The binder covers a largely hydrophobic surface on a HAD family hydrolase from Planctomycetota, formed by a helix, neighbouring strands and loops. All structures and binding changes here are computational predictions, not observations.

Target sequence: MNIAFDIDDTITRHPVFFALVSQALVQAGHRVLILTFRDEHYRETTEADLHTWGITYDQLICWSMETCDLADIDTWKAEECRRHGVDVFFEDDPDVLARVDAATVCFMPFGSVSKSQKWNLTTARR

Starting binder: MKTLEEIIDESKHPEVFVIILEAALLDMRLAYAKGIIKPSDDPNDPNNKQIREFEELVKKLKAKQ

In silico complex, binder last:
């Protein structure tokens, strides 16, 4: 399967969870993709951060201000999920998830440490 | 909207969801060990309910394999 992770407010909120899942998925022969609005210009910094968090991934897909039309930013993650055949997508932004194809299983991995609730795995499907 | 259980019941790749759920359980266990989450004896505590739900889903998924 192809499993995609957002970075900001997804990996950064739950780095231990995503490190564990990414490592286990790749070891089991699945493909892990990172799909981020972080610009391609900062790829090296983004890769350093992923390494620091212990994320195992097969491909990093960055937004590019130089090659992408800004008018397409609202649909870009959904189109990248389609283009890469993403089966499972972890993303915190419900507006992004609402545009993703119905065939993709989407999770919003929210939790509130202050309320002693670590996880809330939800799909944002219509 | 489909529930997590409904998605799991329809899945042809139960091993992926076992990985996801077991990683979530381990992450919660580590959060207790580090003192990020305080242990509770209340069965209605949100973390206790979520742990039970995930453990039950893992059992269901492993029975499909």

Each candidate is built on, and compared with, the best design so far, called the parent sequence. Residues belong to the binder unless marked as the target's.

Problem: What is the expected effect of I19->A + M28->F + N47->D on binding?

Solution: It is expected to diminish binding. I19, on the binder's second helix, rests against target V21, A24 and L25, which alanine only grazes. F28 loses methionine's contact with target W119, D47 remains peripheral, and the binder shifts, pulling D27 off target F17. Lost hydrophobic packing is a plausible cause.

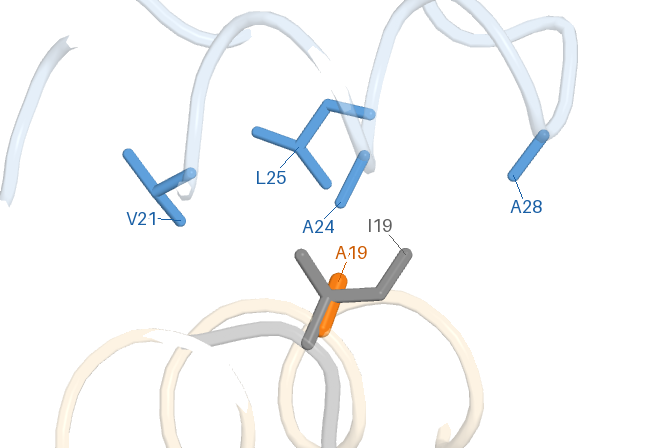
I19->A beside target V21, A24 and L25, with the old side chain gray, the new one orange and target residues blue. Only one of the repeated predictions is pictured each time, with dashes for its possible hydrogen bonds; the discussion ignores those that don't recur across predictions.

Problem: What does D27->L + N47->D + Q50->I do to binding?

Solution: It weakens predicted binding. L27 lies against target V16, F17 and L20 but gives up the salt bridge to target K118, which D47 now makes. I50 meets target N120 but cannot keep glutamine's hydrogen bond to the backbone of target W119. The added nonpolar contact apparently fails to compensate.

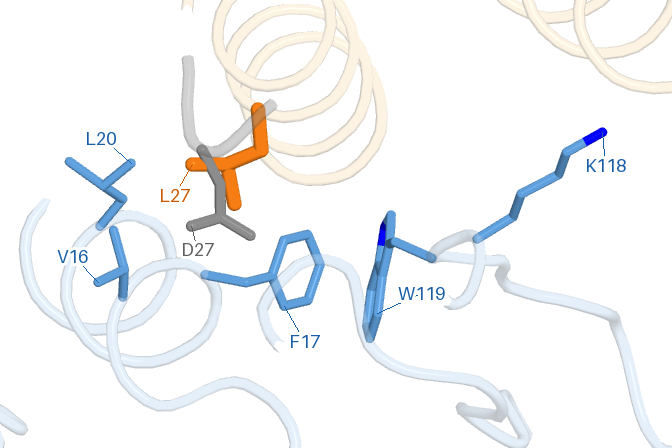
D27->L among target V16, F17, L20 and K118.

Problem: Is the I20->Y + I36->V variant a weaker or stronger partner?

Solution: Far weaker, the prediction suggests, with no reliable placement on the target. I20 sits against target F90, while loop residue I36 has no lasting contact. Tyrosine's bulk and hydroxyl may suit that hydrophobic spot poorly.

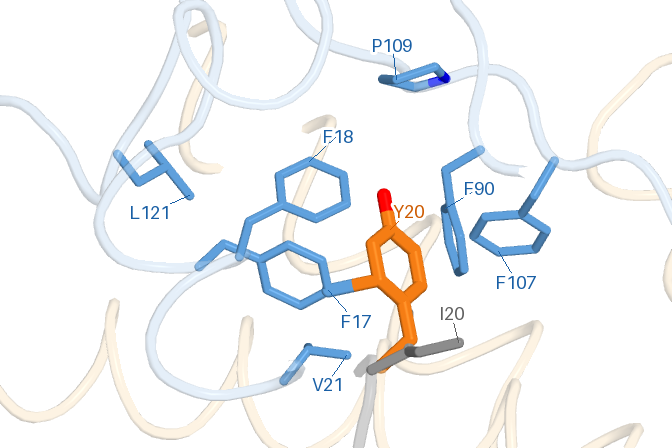
I20->Y near target F90 and F107.

Problem: How is I19->W + L30->W expected to affect binding?

Solution: It is expected to diminish binding sharply, and the complex becomes uncertain. I19 fits against the target helix and L30 just brushes target V16, so large indole rings may crowd this face.

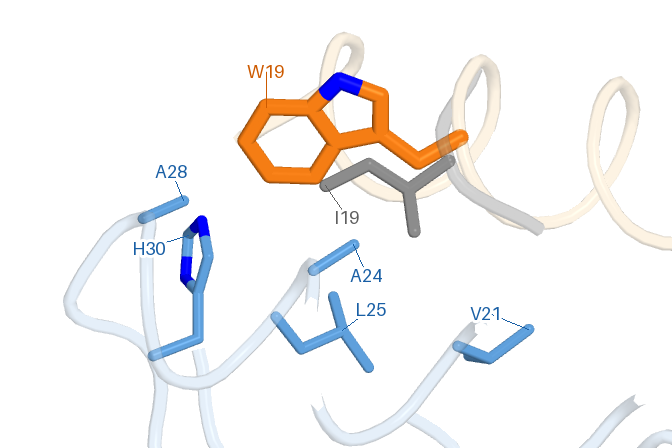
I19->W beside target V21, A24 and L25.

Problem: What happens to binding with I20->L + D27->Y?

Solution: Predicted binding weakens greatly, leaving no dependable binding mode. Leucine changes the branching against target F90, and tyrosine removes the charge paired with target K118. Either could be responsible.

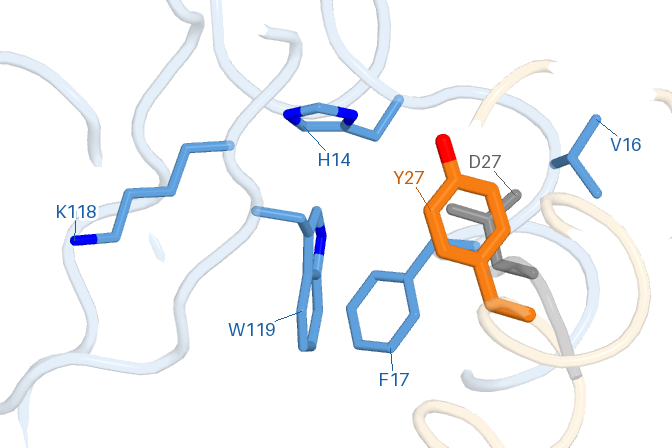
D27->Y near target F17 and K118.

Problem: Does F17->W + L26->R + D27->N make a weaker or stronger partner?

Solution: Stronger, according to the prediction. W17 extends phenylalanine's contact with target F107 to target V88 and V105, plausibly covering the hydrophobic strands better. R26 retains leucine's contact with target L20. N27 stays against target F17 and trades the salt bridge for a hydrogen bond to target H14. The swaps share the credit, and this candidate becomes the parent sequence.

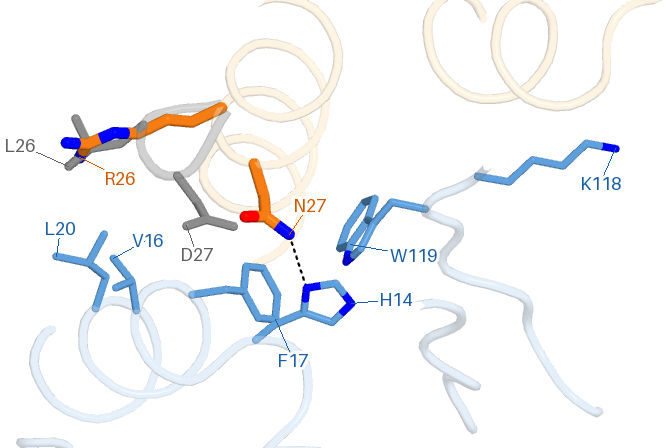
D27->N and L26->R near target H14, F17 and L20.

Problem: What effect should H13->D + I19->A + I20->L have?

Solution: It is expected to diminish binding greatly, with no trustworthy pose. Loop residue H13 gives up a ring that lies against target M1 and H30, while both isoleucines are replaced. Smaller or reshaped side chains probably loosen the fit.

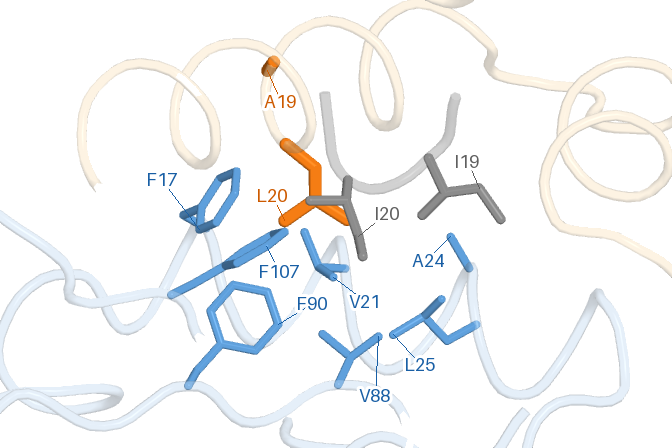
I20->L and I19->A near target V21, L25 and F90.

Problem: What does L30->E + N47->D do to binding?

Solution: It strengthens predicted binding. Position 30 has no steady contact before or after, and position 47, on the third helix, loses its faint touch on target K118 and W119. N27 gains contact with target F110, but the swapped residues' own contacts do not explain the improvement. Both swaps enter the parent sequence.

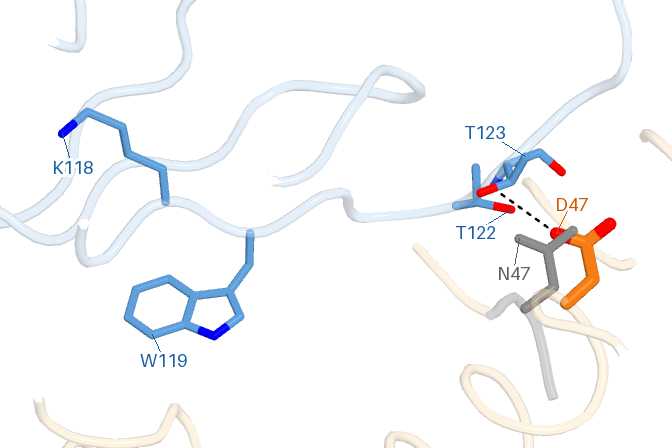
N47->D near target K118 and W119.

Problem: Is the W17->F + I37->M variant a weaker or stronger partner?

Solution: Weaker, the model indicates. F17 still reaches target V88, V105 and F107. M37, in a loop previously clear of the target, meets target K118, which also pairs with D47, while N27 leaves target F110. These mixed changes offer no clear cause.

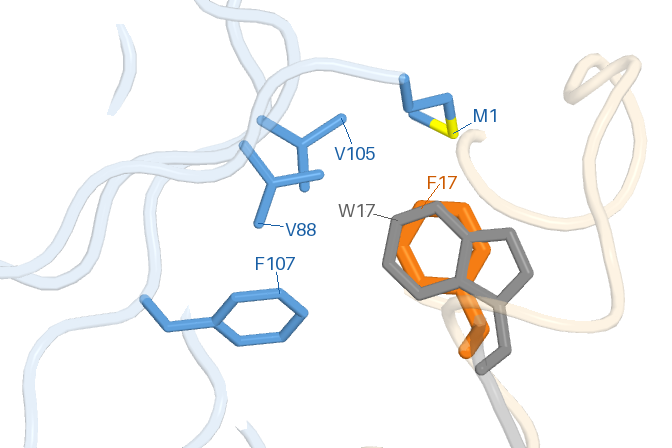
W17->F beside target V88, V105 and F107.

Problem: What is the expected effect of I7->Y + H13->S + Q50->Y?

Solution: Binding is expected to diminish steeply, and the binder's placement is unresolved. In the parent sequence, I7 on the first helix contacts target V105, H13 contacts target M1 and H30, and Q50 now hydrogen-bonds to the backbone of target L121. Changing their sizes together may disrupt these supports.

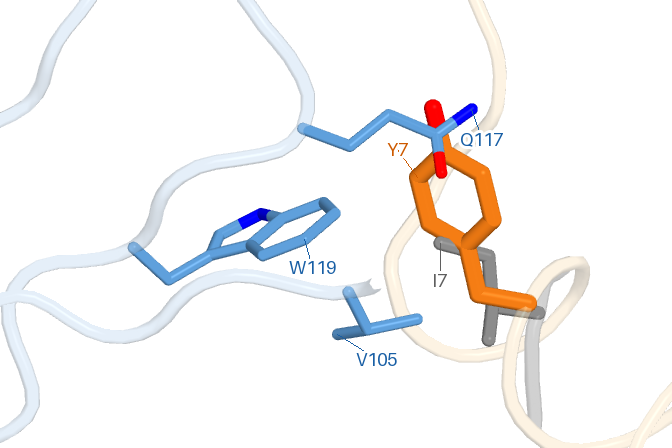
I7->Y near target V105, with the variant overlaid on the parent's pose.

Problem: What does A23->V + Q50->V + F54->W do to binding?

Solution: It greatly weakens predicted binding. V23 adds target L20 and V21 to alanine's contact with target F17, yet I20 leaves target F107 and N27 leaves target F17 and F110, as though valine wedges the helix away. V50 also loses the backbone hydrogen bond, while W54, like phenylalanine, rests on target L121.

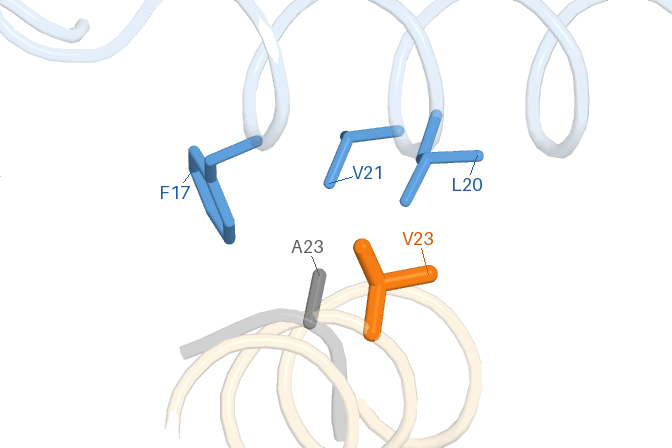
A23->V beside target F17, L20 and V21.

Problem: Does T3->S + W17->F give a weaker or stronger partner?

Solution: Much weaker, by the prediction. Position 3 makes no lasting contact either way. Here F17 keeps only target F107, and N27 loses target F17 and F110. New contacts from L4 to target T123 and D47 to target K118 seemingly cannot compensate.

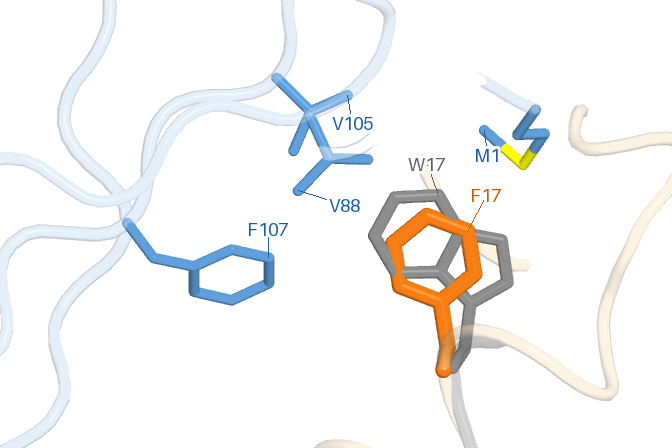
W17->F near target V88, V105 and F107.

Problem: How should I20->Y + D47->Y affect binding?

Solution: It is expected to diminish binding severely, with no convincing complex. D47 has no steady contact, whereas I20 nestles against target F90 and F107. Both candidates carrying Y20 fare alike, suggesting too little room there.

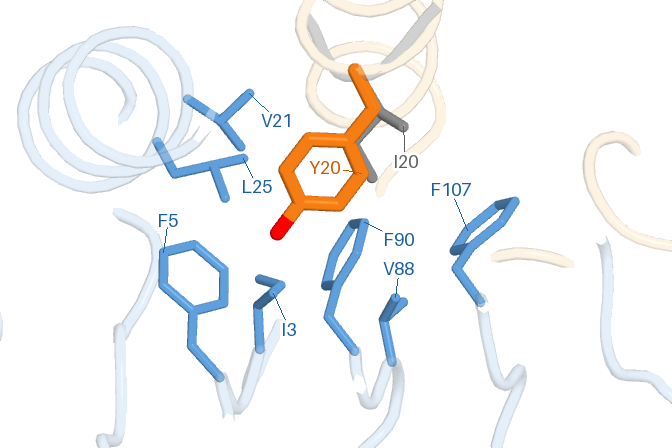
I20->Y near target F90 and F107, with the variant overlaid on the parent's pose.

Problem: What does W17->F + L61->Y do to binding?

Solution: Nothing notable; predicted binding holds about steady, and the parent sequence stays. F17 contacts target V88, V105 and F107 and adds target M1, while position 61 remains off the interface. V16 gains contact with target I3, and Q50 hydrogen-bonds to target N120. N27 again loses target F110, so neither that loss nor phenylalanine is necessarily costly.

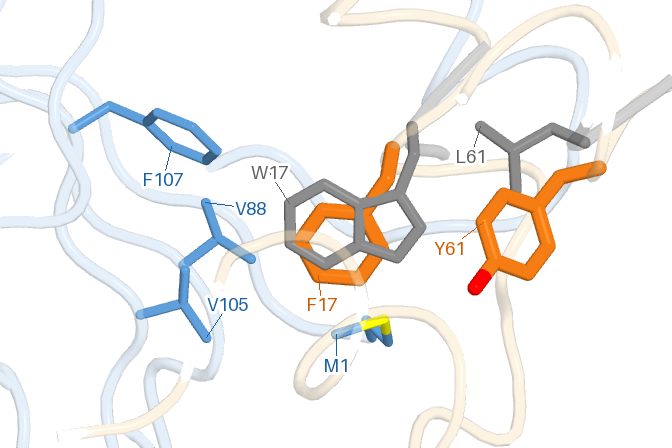
W17->F and L61->Y, shown with target M1, V88, V105 and F107.

Problem: Is the K2->R + T3->I + R26->H variant a weaker or stronger partner?

Solution: Far weaker, the model suggests. Near the binder's tip, R2 newly brushes target T123 and A124, and position 3 stays clear. H26 loses arginine's slight contact with target L20, and N27 leaves target F110. Such small changes do not explain the drop.

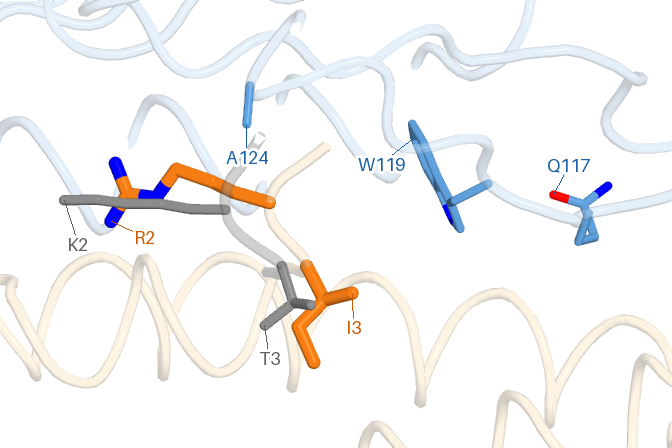
K2->R and T3->I near target Q117, W119 and A124.

Problem: What is the expected effect of I7->S + N27->D + D47->Y?

Solution: It is expected to diminish binding greatly. Small, polar S7 loses target V105. D27 only skims target F17 and W119, where asparagine sits against target F17 and F110, perhaps because a charge suits those rings less well. Y47 and I37 reach target K118, and I36 reaches target S116, apparently without making up the loss.

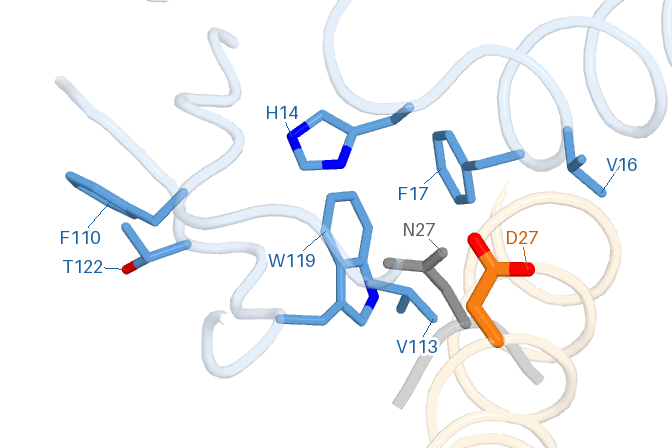
N27->D near target F17, F110 and W119.

Problem: What does E15->Q + A23->F do to binding?

Solution: It weakens predicted binding drastically, leaving the pose in doubt. Glutamine could in principle keep E15's hydrogen bond to target H30. The likelier culprit is phenylalanine, crowding the spot where A23 meets target F17, as valine may also do.

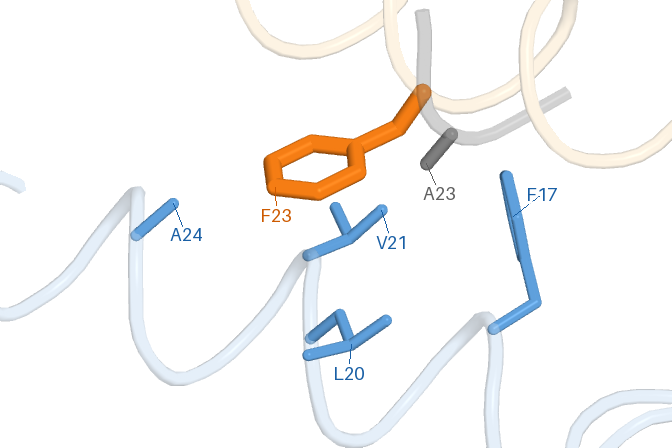
A23->F beside target F17, L20 and V21.

Problem: Does L4->M + N27->R + F54->R make a weaker or stronger partner?

Solution: Much weaker, the prediction indicates. M4 keeps leucine's contact with target F107, but long, charged R27 exchanges target F17 and F110 for target W119. R54 replaces aromatic packing on target L121 with a hydrogen bond to its backbone, probably a poor trade.

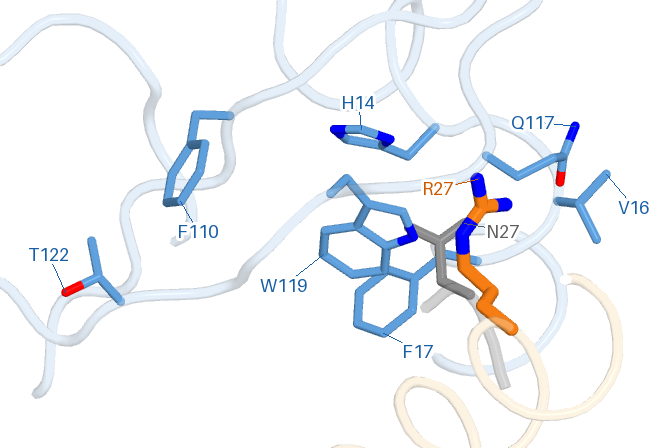
N27->R near target F17, F110 and W119.

The best design carries F17->W + L26->R + D27->N + L30->E + N47->D. It is predicted to bind far better than the starting binder, with a confidently modelled interface.

Final binder: MKTLEEIIDESKHPEVWVIILEAALRNMREAYAKGIIKPSDDPNDPDNKQIREFEELVKKLKAKQ

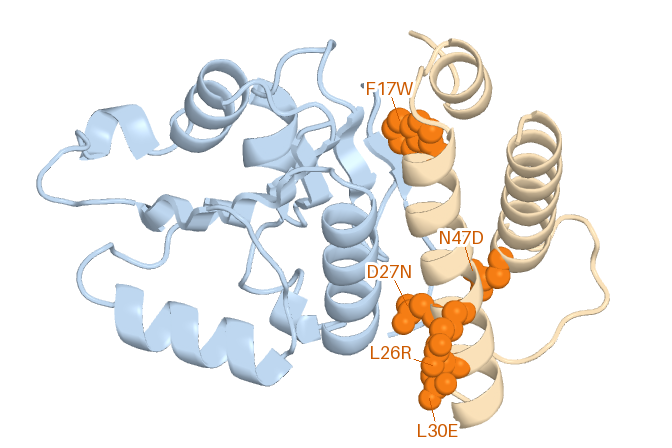
The whole final complex, with the target pale blue, the binder pale orange and side chains that differ from the start as orange spheres.

The predictions favor a closely fitted hydrophobic face on the binder's second helix, although no swap is tested alone. Position 17 suits an aromatic ring over target V88, V105 and F107, preferably tryptophan, though phenylalanine can match it in one setting. Isoleucine suits position 19, against target V21, A24 and L25, and position 20, against target F90 and F107. Beside target F17, the preference is for tiny alanine at 23 and neutral asparagine at 27.

Around this core, the favored design keeps hydrophobic L4, I7, V16 and F54, the H13 ring against target M1 and H30, and hydrogen bonds from E15 to target H30 and Q50 to the backbone of target L121. It also carries R26, E30 and D47, whose roles are unclear. The predictions discourage bulkier residues at 19, 20 or 23, shrinking 7, 13 or 19, and replacing Q50. Extra contacts around target K118 do not appear to repay a disturbed core.